The target is a Skp1-related protein from Spirurina.

Target sequence: MSETEVTQSDKRSINLLTIDGVKIRVDMDVISQSKTIRNMLTDLLIDQVDDSQPAFDLPIQLPASTMKKVLEWCEHQVHLEPNMIDSEEQKSWKNSFLNLPDCNQLFELVQAANYLDVGDLLSAGCKTIAALIKGKSVEELREFFHIENDFTPEEEARVREENAWCEM

Starting nanobody, numbered sequentially along its chain: QVKLQESGGGLVQPGGSLRLSCASSVPILEFNTMGWYRQAPGKQRELVAGITIRDRISYADSVKGRFTISRDDAKNTVFLQMNSLTTEDTAVYYCNARPAGGDPDDAYWGQGTQVTVSS

Predicted structure:
Amino acid sequence: MSETEVTQSDKRSINLLTIDGVKIRVDMDVISQSKTIRNMLTDLLIDQVDDSQPAFDLPIQLPASTMKKVLEWCEHQVHLEPNMIDSEEQKSWKNSFLNLPDCNQLFELVQAANYLDVGDLLSAGCKTIAALIKGKSVEELREFFHIENDFTPEEEARVREENAWCEM
Amino acid sequence: QVKLQESGGGLVQPGGSLRLSCASSVPILEFNTMGWYRQAPGKQRELVAGITIRDRISYADSVKGRFTISRDDAKNTVFLQMNSLTTEDTAVYYCNARPAGGDPDDAYWGQGTQVTVSS
């Protein structure tokens, strides 16, 4: 291999420092899926830092588990070939990715996508929630949210009232 | 607002060549994917060629081997070199860009440039 090394100037990374203290190294093109992070980097002039400097630590107001899930989506999207964008394989991957065992995990992911302004993840997440709720009875929603047997009759009635759109 | 400006279209004889350019008003590194679509009269718009931020390239089967997509990040421009043109390539060619992290409905489109292959 030649020792005339091509500089890493076209391949940059940063560190995301999560609220639980985990440091996650990520390529700039992956994290550029987040408009919020792009704006942070621009405001701090970090997108102007050359490759000879250590990767910057950017504090992120998310736990590592949630941030890693967002990054999984972003990494997939960066590697997506143009002819696959509207493919059935992409639709299946999105459905599988968003098929989380606990609706609270899905809500957290959607909230994180909103905070980070990852628009395609936010849109897909909201559509997934809407589709999962639209076809369900209140009893089915209780199982979906894992709230059966944890709610008193009074709490069940309140959930029904707060989710009136679920009975439409 | 992001603007995409196509150029390089025109009238050409069968077997001829054209090079389309799409200049972006913002750095093209802000897009996950840029590419070219075309629409012939009475037909649906179809993907011709696309290139990602990671330089992954796709071509429609009908143009593979004849067309080459490339990008120049310094000029904020994507190119489509079209060789060995046939009358089947006659269409309006549109530049498309999909923003990083953007909703699929947020794709940007140019106004289109006419390519006509006729003797």

All structures and binding effects described here are inferred by computation, and none is measured.

Would you expect p.Arg98Pro, p.Gly101Ala and p.Asp103Gly, all in the binder's CDR3 loop, to loosen its hold on the target?

Prediction: Yes, it loosens greatly. In the starting design, binder Arg98 rests against target Ile85, the backbone of Gly101 hydrogen-bonds to target Gln33, Gly119 and Asp120, and Asp103 bonds to target Ser123. The variant cannot be placed reliably on the target. Any of the three changes could disturb the loop, so none can be blamed alone. The starting design remains the baseline.

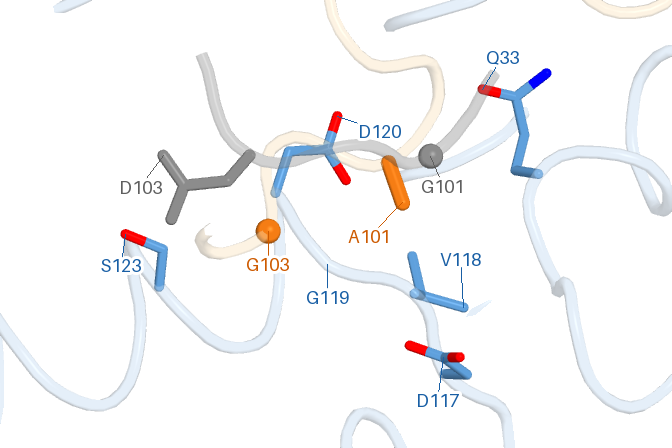
Binder changes p.Gly101Ala and p.Asp103Gly are laid onto the baseline pose near target Gln33, Gly119, Asp120 and Ser123, with old side chains gray, new ones orange and target residues blue. Here and below, any dashes link polar atoms that lie close in one sampled model; only those that persist from model to model count as bonds in the text.

Would a variant with p.Thr52Ala and p.Ile53His in CDR2, plus p.Ala100Pro in CDR3, outcompete the baseline for the target?

Prediction: No, plausibly it would lose. Binder Thr52, Ile53 and Ala100 lie against target Pro82, Asp29 and Gln33 respectively, and their replacements leave the binding geometry uncertain. Disturbed CDR2 packing or a proline-stiffened CDR3 could each contribute.

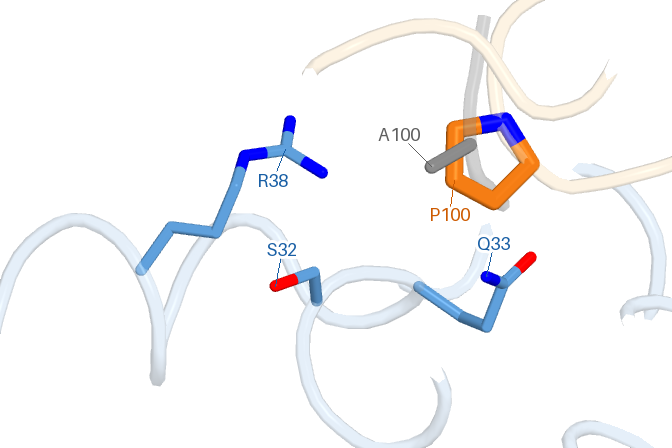
The p.Ala100Pro change is overlaid on the baseline pose beside target Ser32, Gln33 and Arg38.

If the baseline acquires only p.Gly101Gln, in which direction would binding move?

Prediction: Sharply downward, most likely. Binder Gly101 reaches target Gln33, Gly119 and Asp120 through its backbone, and with glutamine no dependable pose emerges. Glycine allows a close approach and unusual backbone angles, either of which a long side chain may prevent.

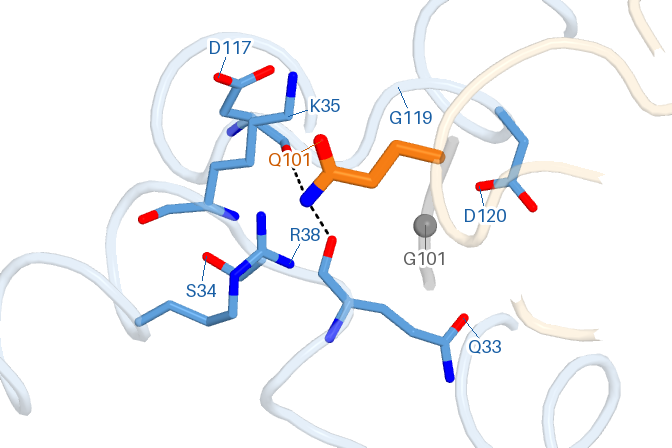
The p.Gly101Gln change is shown among target Gln33, Arg38, Gly119 and Asp120.

Would you expect p.Gly101Ser to weaken the binder's grip?

Prediction: Yes, it weakens. The loss is milder than with glutamine, but the model again cannot settle on an arrangement, leaving the backbone bonds to target Gln33, Gly119 and Asp120 in doubt. Together, these variants suggest that even a small side chain is costly here.

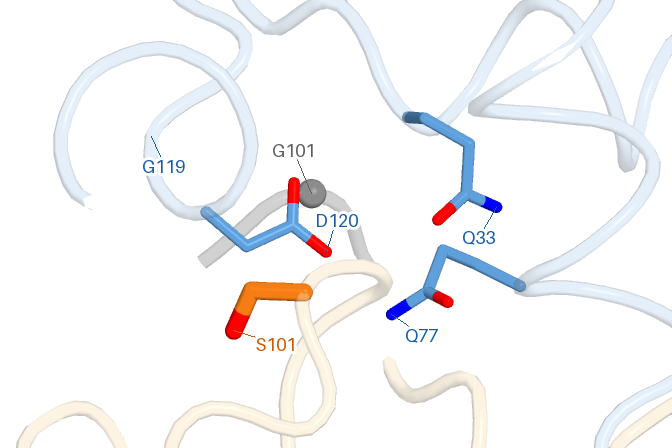
The p.Gly101Ser change is superimposed on the baseline pose near target Gln33, Gly119 and Asp120.

Would the p.Ala100Leu variant beat the baseline in a contest for the target?

Prediction: Yes, plausibly it would. Binder Ala100 touches target Gln33, whereas leucine reaches both Ser32 and Gln33 on that helix. The hydrogen bonds to target Gln33 from binder Asn32 and the Gly101 backbone disappear, so the broader packing seems to outweigh them. This variant becomes the baseline.

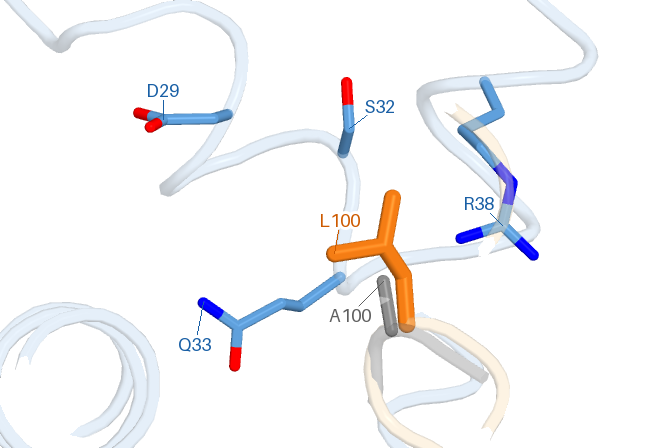
The p.Ala100Leu change appears beside target Ser32 and Gln33.

Suppose the baseline gains p.Asn32Leu in CDR1: which way would binding go?

Prediction: Strongly upward, most likely. Binder Asn32, now without its hydrogen bond, only grazes target Gln77 and Val78, while leucine packs against both. A nonpolar side chain probably suits the valine and the carbon stem of the glutamine better than an unpaired amide does. Although binder Thr33 loses touch with target Pro82, Leu32 is carried forward.

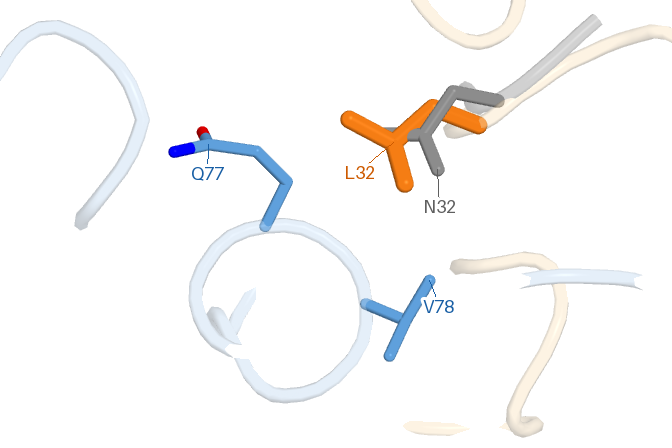
The p.Asn32Leu change is drawn with target Gln77 and Val78.

Would you expect p.Glu30Ser, p.Arg56Ile and p.Asp103Gly, one in each CDR, to loosen the hold?

Prediction: No, they tighten it. Binder position 30 has no lasting contact in either form. Binder Ile56 lies against target His79 and Glu81 as arginine does, perhaps with less flexibility to give up. Binder Gly103 forfeits the bond to target Ser123 and merely brushes target Asp120.

Elsewhere, binder Arg98 moves its salt bridge from target Asp86 to Asp120 and gains a hydrogen bond to target Gln77. Binder Thr33 regains target Pro82, while binder Pro104 leaves target Asp120. The gain cannot be assigned to one change, and all three enter the baseline.

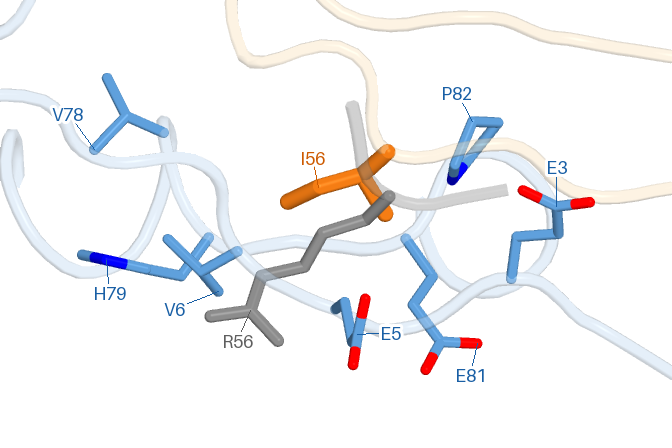
The p.Arg56Ile change is shown near target His79, Glu81 and Pro82.

Would the p.Thr52Leu variant outcompete this baseline?

Prediction: No, plausibly it would lose by a wide margin. Binder Thr52 sits against the ring of target Pro82, and the leucine variant has no trustworthy placement. Leucine can pack well on proline in general, so the likely problem is a lack of room here.

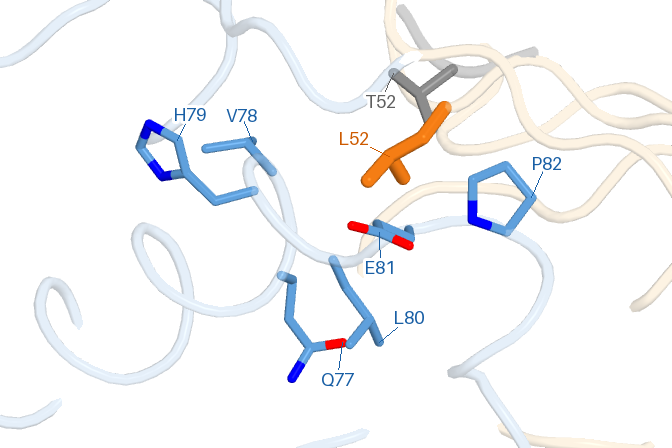
The p.Thr52Leu change is laid onto the baseline pose near target Leu80, Glu81 and Pro82.

If the baseline takes on p.Thr33Val in CDR1 with p.Gly103Glu and p.Ala107Asp in CDR3, where would binding move?

Prediction: Upward, most likely. Binder Val33 keeps threonine's contacts with target Pro82 and Ile85, offering these nonpolar residues a methyl in place of a hydroxyl. Binder Glu103 restores a hydrogen bond to target Ser123, and position 107 has no steady contact before or after. Binder Arg98 returns to its salt bridge with target Asp86, releasing target Gln77, Ile85 and Asp120. Both the valine and the restored bond may help, but neither is tested alone. All three changes are kept.

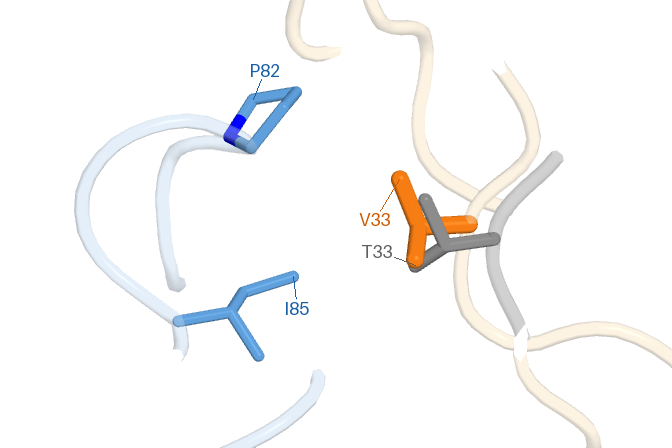
The p.Thr33Val change appears with target Pro82 and Ile85.

Would you expect p.Ser58Lys in CDR2 to slacken the binder's hold?

Prediction: No, the hold is about the same. Binder Ser58 rests on target Pro82 and Asn83 and hydrogen-bonds to that asparagine's backbone and side chain. Lysine keeps the packing without the bonds, suggesting that they add little overall or that its longer chain compensates. The baseline keeps serine.

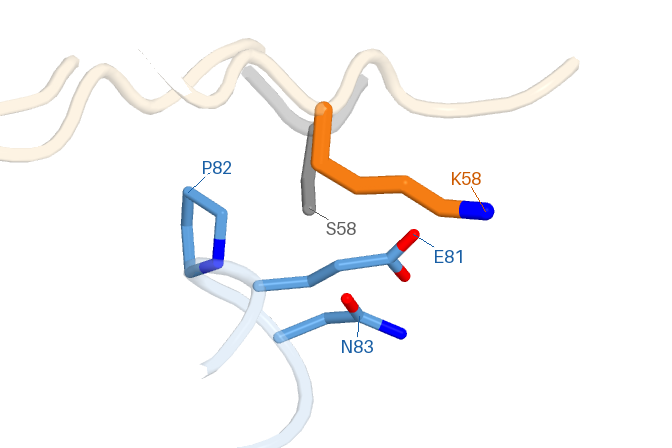
The p.Ser58Lys change is drawn beside target Glu81, Pro82 and Asn83.

Would the p.Ser58Thr variant win the target from the baseline?

Prediction: Plausibly not; they look evenly matched. Threonine preserves the packing on target Pro82 and Asn83 and the bond to the asparagine side chain, but loses the bond to its backbone. This binder position seems fairly tolerant, and serine stays.

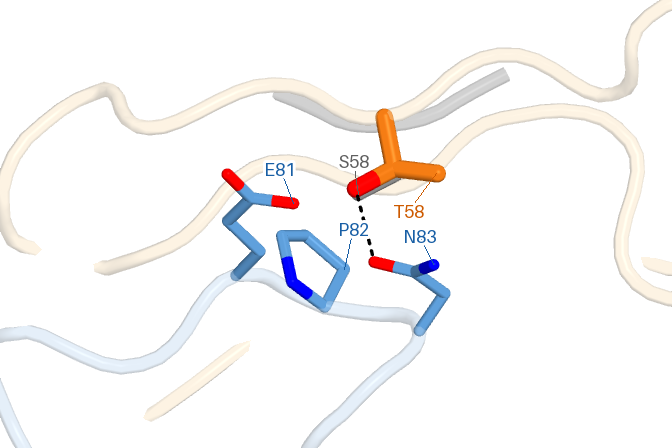
The p.Ser58Thr change is shown with target Glu81, Pro82 and Asn83.

Imagine adding p.Thr52Met, p.Ile53His and p.Ser58Met to CDR2: which way would binding shift?

Prediction: Far downward, most likely. The original binder residues engage target Pro82, Asp29 and Asn83, whereas the variant finds no convincing fit. Crowding at binder position 52 would agree with the leucine result, though the other changes may share the blame.

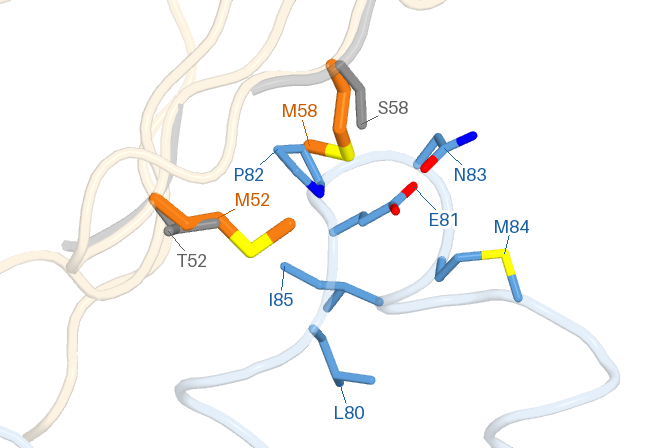
The p.Ser58Met and p.Thr52Met changes are overlaid on the baseline pose near target Pro82, Asn83 and Ile85.

Would you expect p.Ile56Leu and p.Ile57Thr in CDR2, with p.Gly102Tyr in CDR3, to loosen the grip?

Prediction: Yes, it loosens. Binder Leu56 still lies on target His79 and Glu81. Binder position 57 goes from skimming target Pro82 to skimming Glu81 as well, and position 102 stays at the fringe of target Asp120. Such similar contacts do not explain the loss.

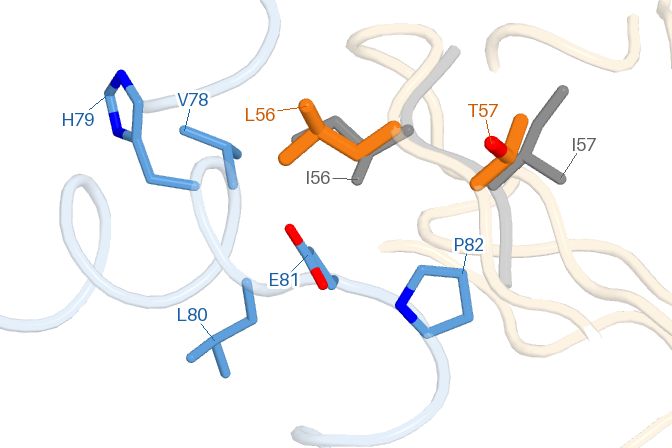
The p.Ile56Leu and p.Ile57Thr changes appear near target His79, Glu81 and Pro82.

Would a variant carrying p.Gly50Ile in CDR2 outcompete the baseline?

Prediction: No, plausibly it would lose heavily. Binder Gly50 scarcely reaches target Pro82, while isoleucine packs against it, as binder Ile56 now does too. However, binder Leu32, Val33 and the framework residue Leu47 lose their contacts with target Gln77, Pro82 and Asn83 respectively. The added bulk may act as a wedge, making a local contact at the expense of the surrounding fit.

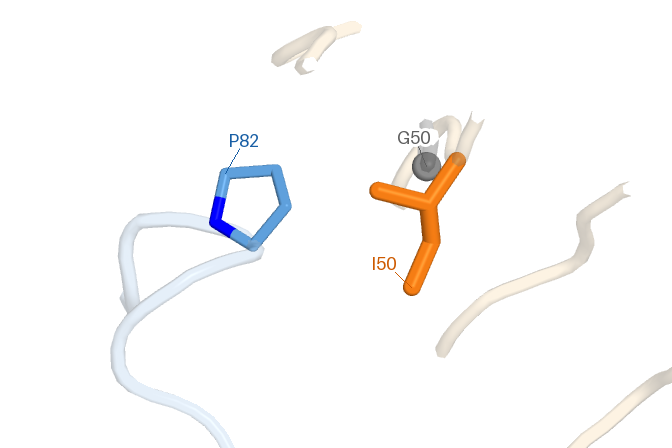
The p.Gly50Ile change is drawn with target Pro82.

With p.Leu29Ile, p.Asp55Glu and p.Glu103Asp added across the CDRs, in which direction would binding move?

Prediction: Probably nowhere; it stays about flat. Binder Leu29 rests on target Ser9 and binder Asp55 grazes it, but neither replacement keeps a steady contact. The shorter binder Asp103 loses the hydrogen bond to target Ser123 and only brushes it and Asp120. These contacts appear to matter little, unless the changes offset one another. The baseline stands.

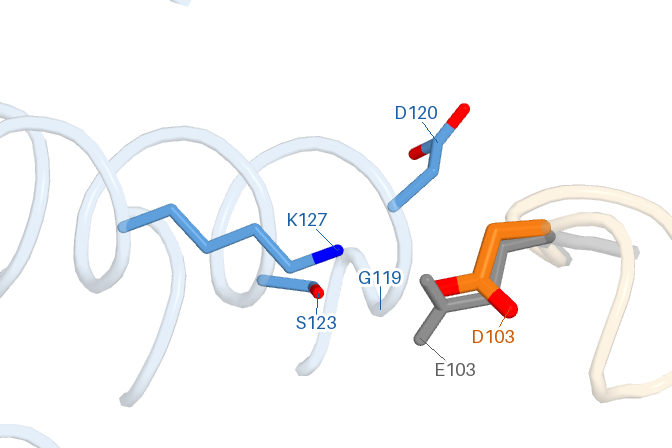
The p.Glu103Asp change is shown near target Asp120, Ser123 and Lys127.

Would you expect p.Leu100Ile to weaken the hold on the target?

Prediction: Yes, it weakens. Both side chains meet target Ser32 and Gln33, so the contacts alone give no reason. Isoleucine branches closer to the backbone, which may suit this stretch of CDR3 less well.

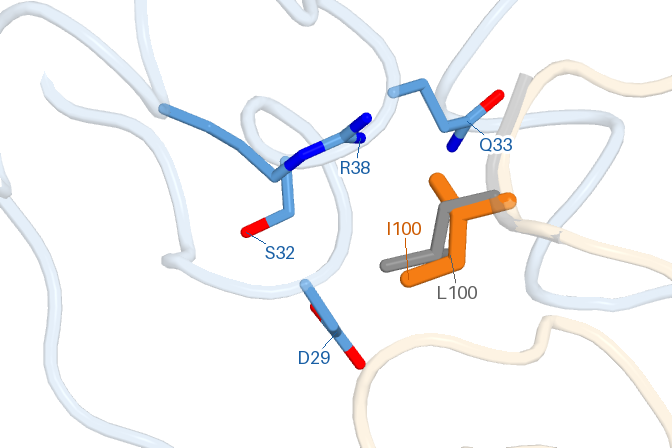
The p.Leu100Ile change appears beside target Ser32, Gln33 and Arg38.

Would a variant combining p.Thr52Trp, p.Arg54Leu and p.Glu103Asn beat the baseline to the target?

Prediction: No, plausibly it would fall far behind. In the baseline, binder Arg54 in CDR2 forms salt bridges with target Asp27 and Asp29, leans on Asp29 and Val78, and hydrogen-bonds to His79. Binder Thr52 meets target Pro82, and Glu103 bonds to target Ser123. The variant's placement is unresolved. Removing the positive charge and crowding position 52 are both plausible causes, which this combination cannot separate.

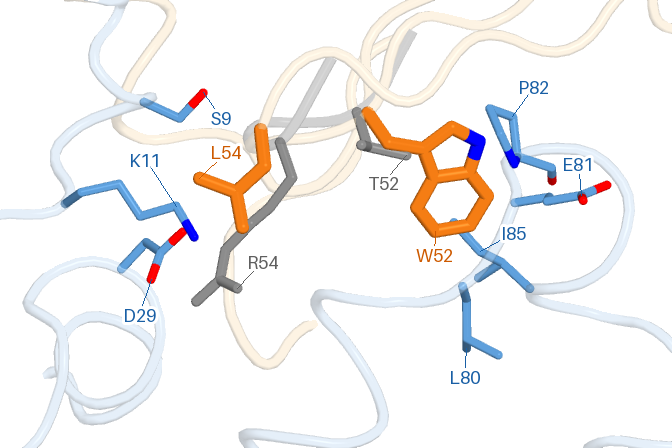
The p.Arg54Leu and p.Thr52Trp changes are superimposed on the baseline pose near target Asp29, Glu81 and Pro82.

If the baseline acquires p.Ile53Leu, p.Arg98Glu and p.Glu103Leu, which way would binding go?

Prediction: Steeply downward, most likely. Binder Ile53 packs against target Asp29, Arg98 pairs with target Asp86, and Glu103 bonds to target Ser123. No reliable complex emerges once they are replaced. Glutamate at binder position 98 could repel the target's nearby aspartates, though the two leucines may also contribute.

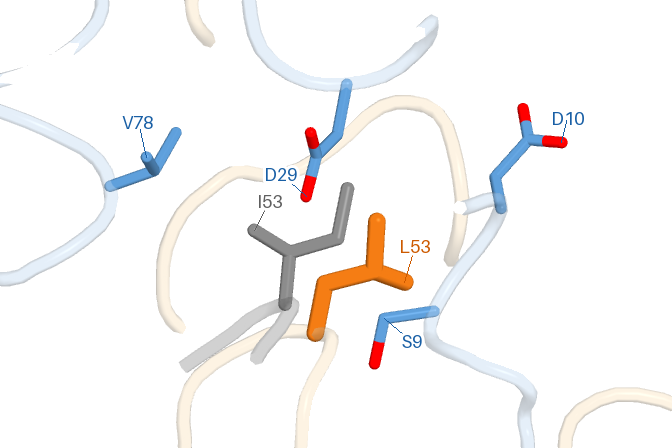
The p.Ile53Leu change is laid onto the baseline pose beside target Asp29 and Val78.

The best design overall carries p.Glu30Ser, p.Asn32Leu, p.Thr33Val, p.Arg56Ile, p.Ala100Leu, p.Asp103Glu and p.Ala107Asp relative to the start. It is predicted to bind far better than the starting nanobody, and its interface is modelled with confidence.

Final sequence: QVKLQESGGGLVQPGGSLRLSCASSVPILSFLVMGWYRQAPGKQRELVAGITIRDIISYADSVKGRFTISRDDAKNTVFLQMNSLTTEDTAVYYCNARPLGGEPDDDYWGQGTQVTVSS

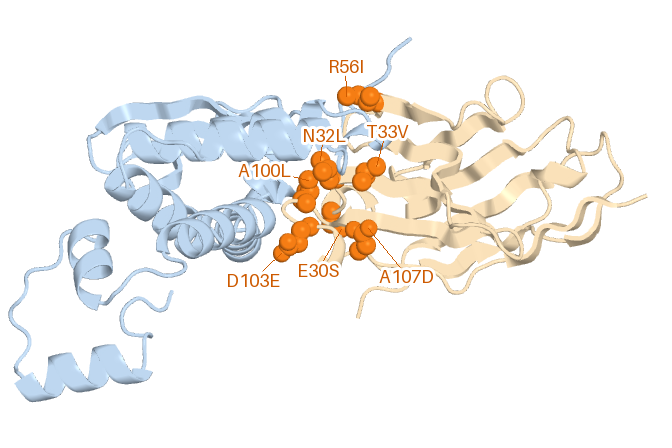
The whole final complex shows the target in pale blue and the binder in pale orange, with side chains that differ from the start as orange spheres.

What, then, does this target want from a binder? The predictions favor nonpolar side chains of fitting size and shape. The clearest cases, each tested alone, are binder Leu32 against target Gln77 and Val78, and Leu100 against target Ser32 and Gln33. Binder Val33 on target Pro82 and Ile85, and Ile56 on target His79 and Glu81, fit this pattern, though they arrive with other changes.

The favored designs also answer the target's acidic residues with positive charge, ending with binder Arg54 at target Asp27 and Asp29 and binder Arg98 at target Asp86. They keep binder Gly50 and Thr52 compact around target Pro82, and retain Gly101 for backbone bonding to target Gly119 and Asp120. Binder positions 58 and 103 look more forgiving. The predictions argue against bulk at 50 or 52, a side chain at 101, isoleucine in place of Leu100 and, more tentatively, the loss of either arginine's positive charge.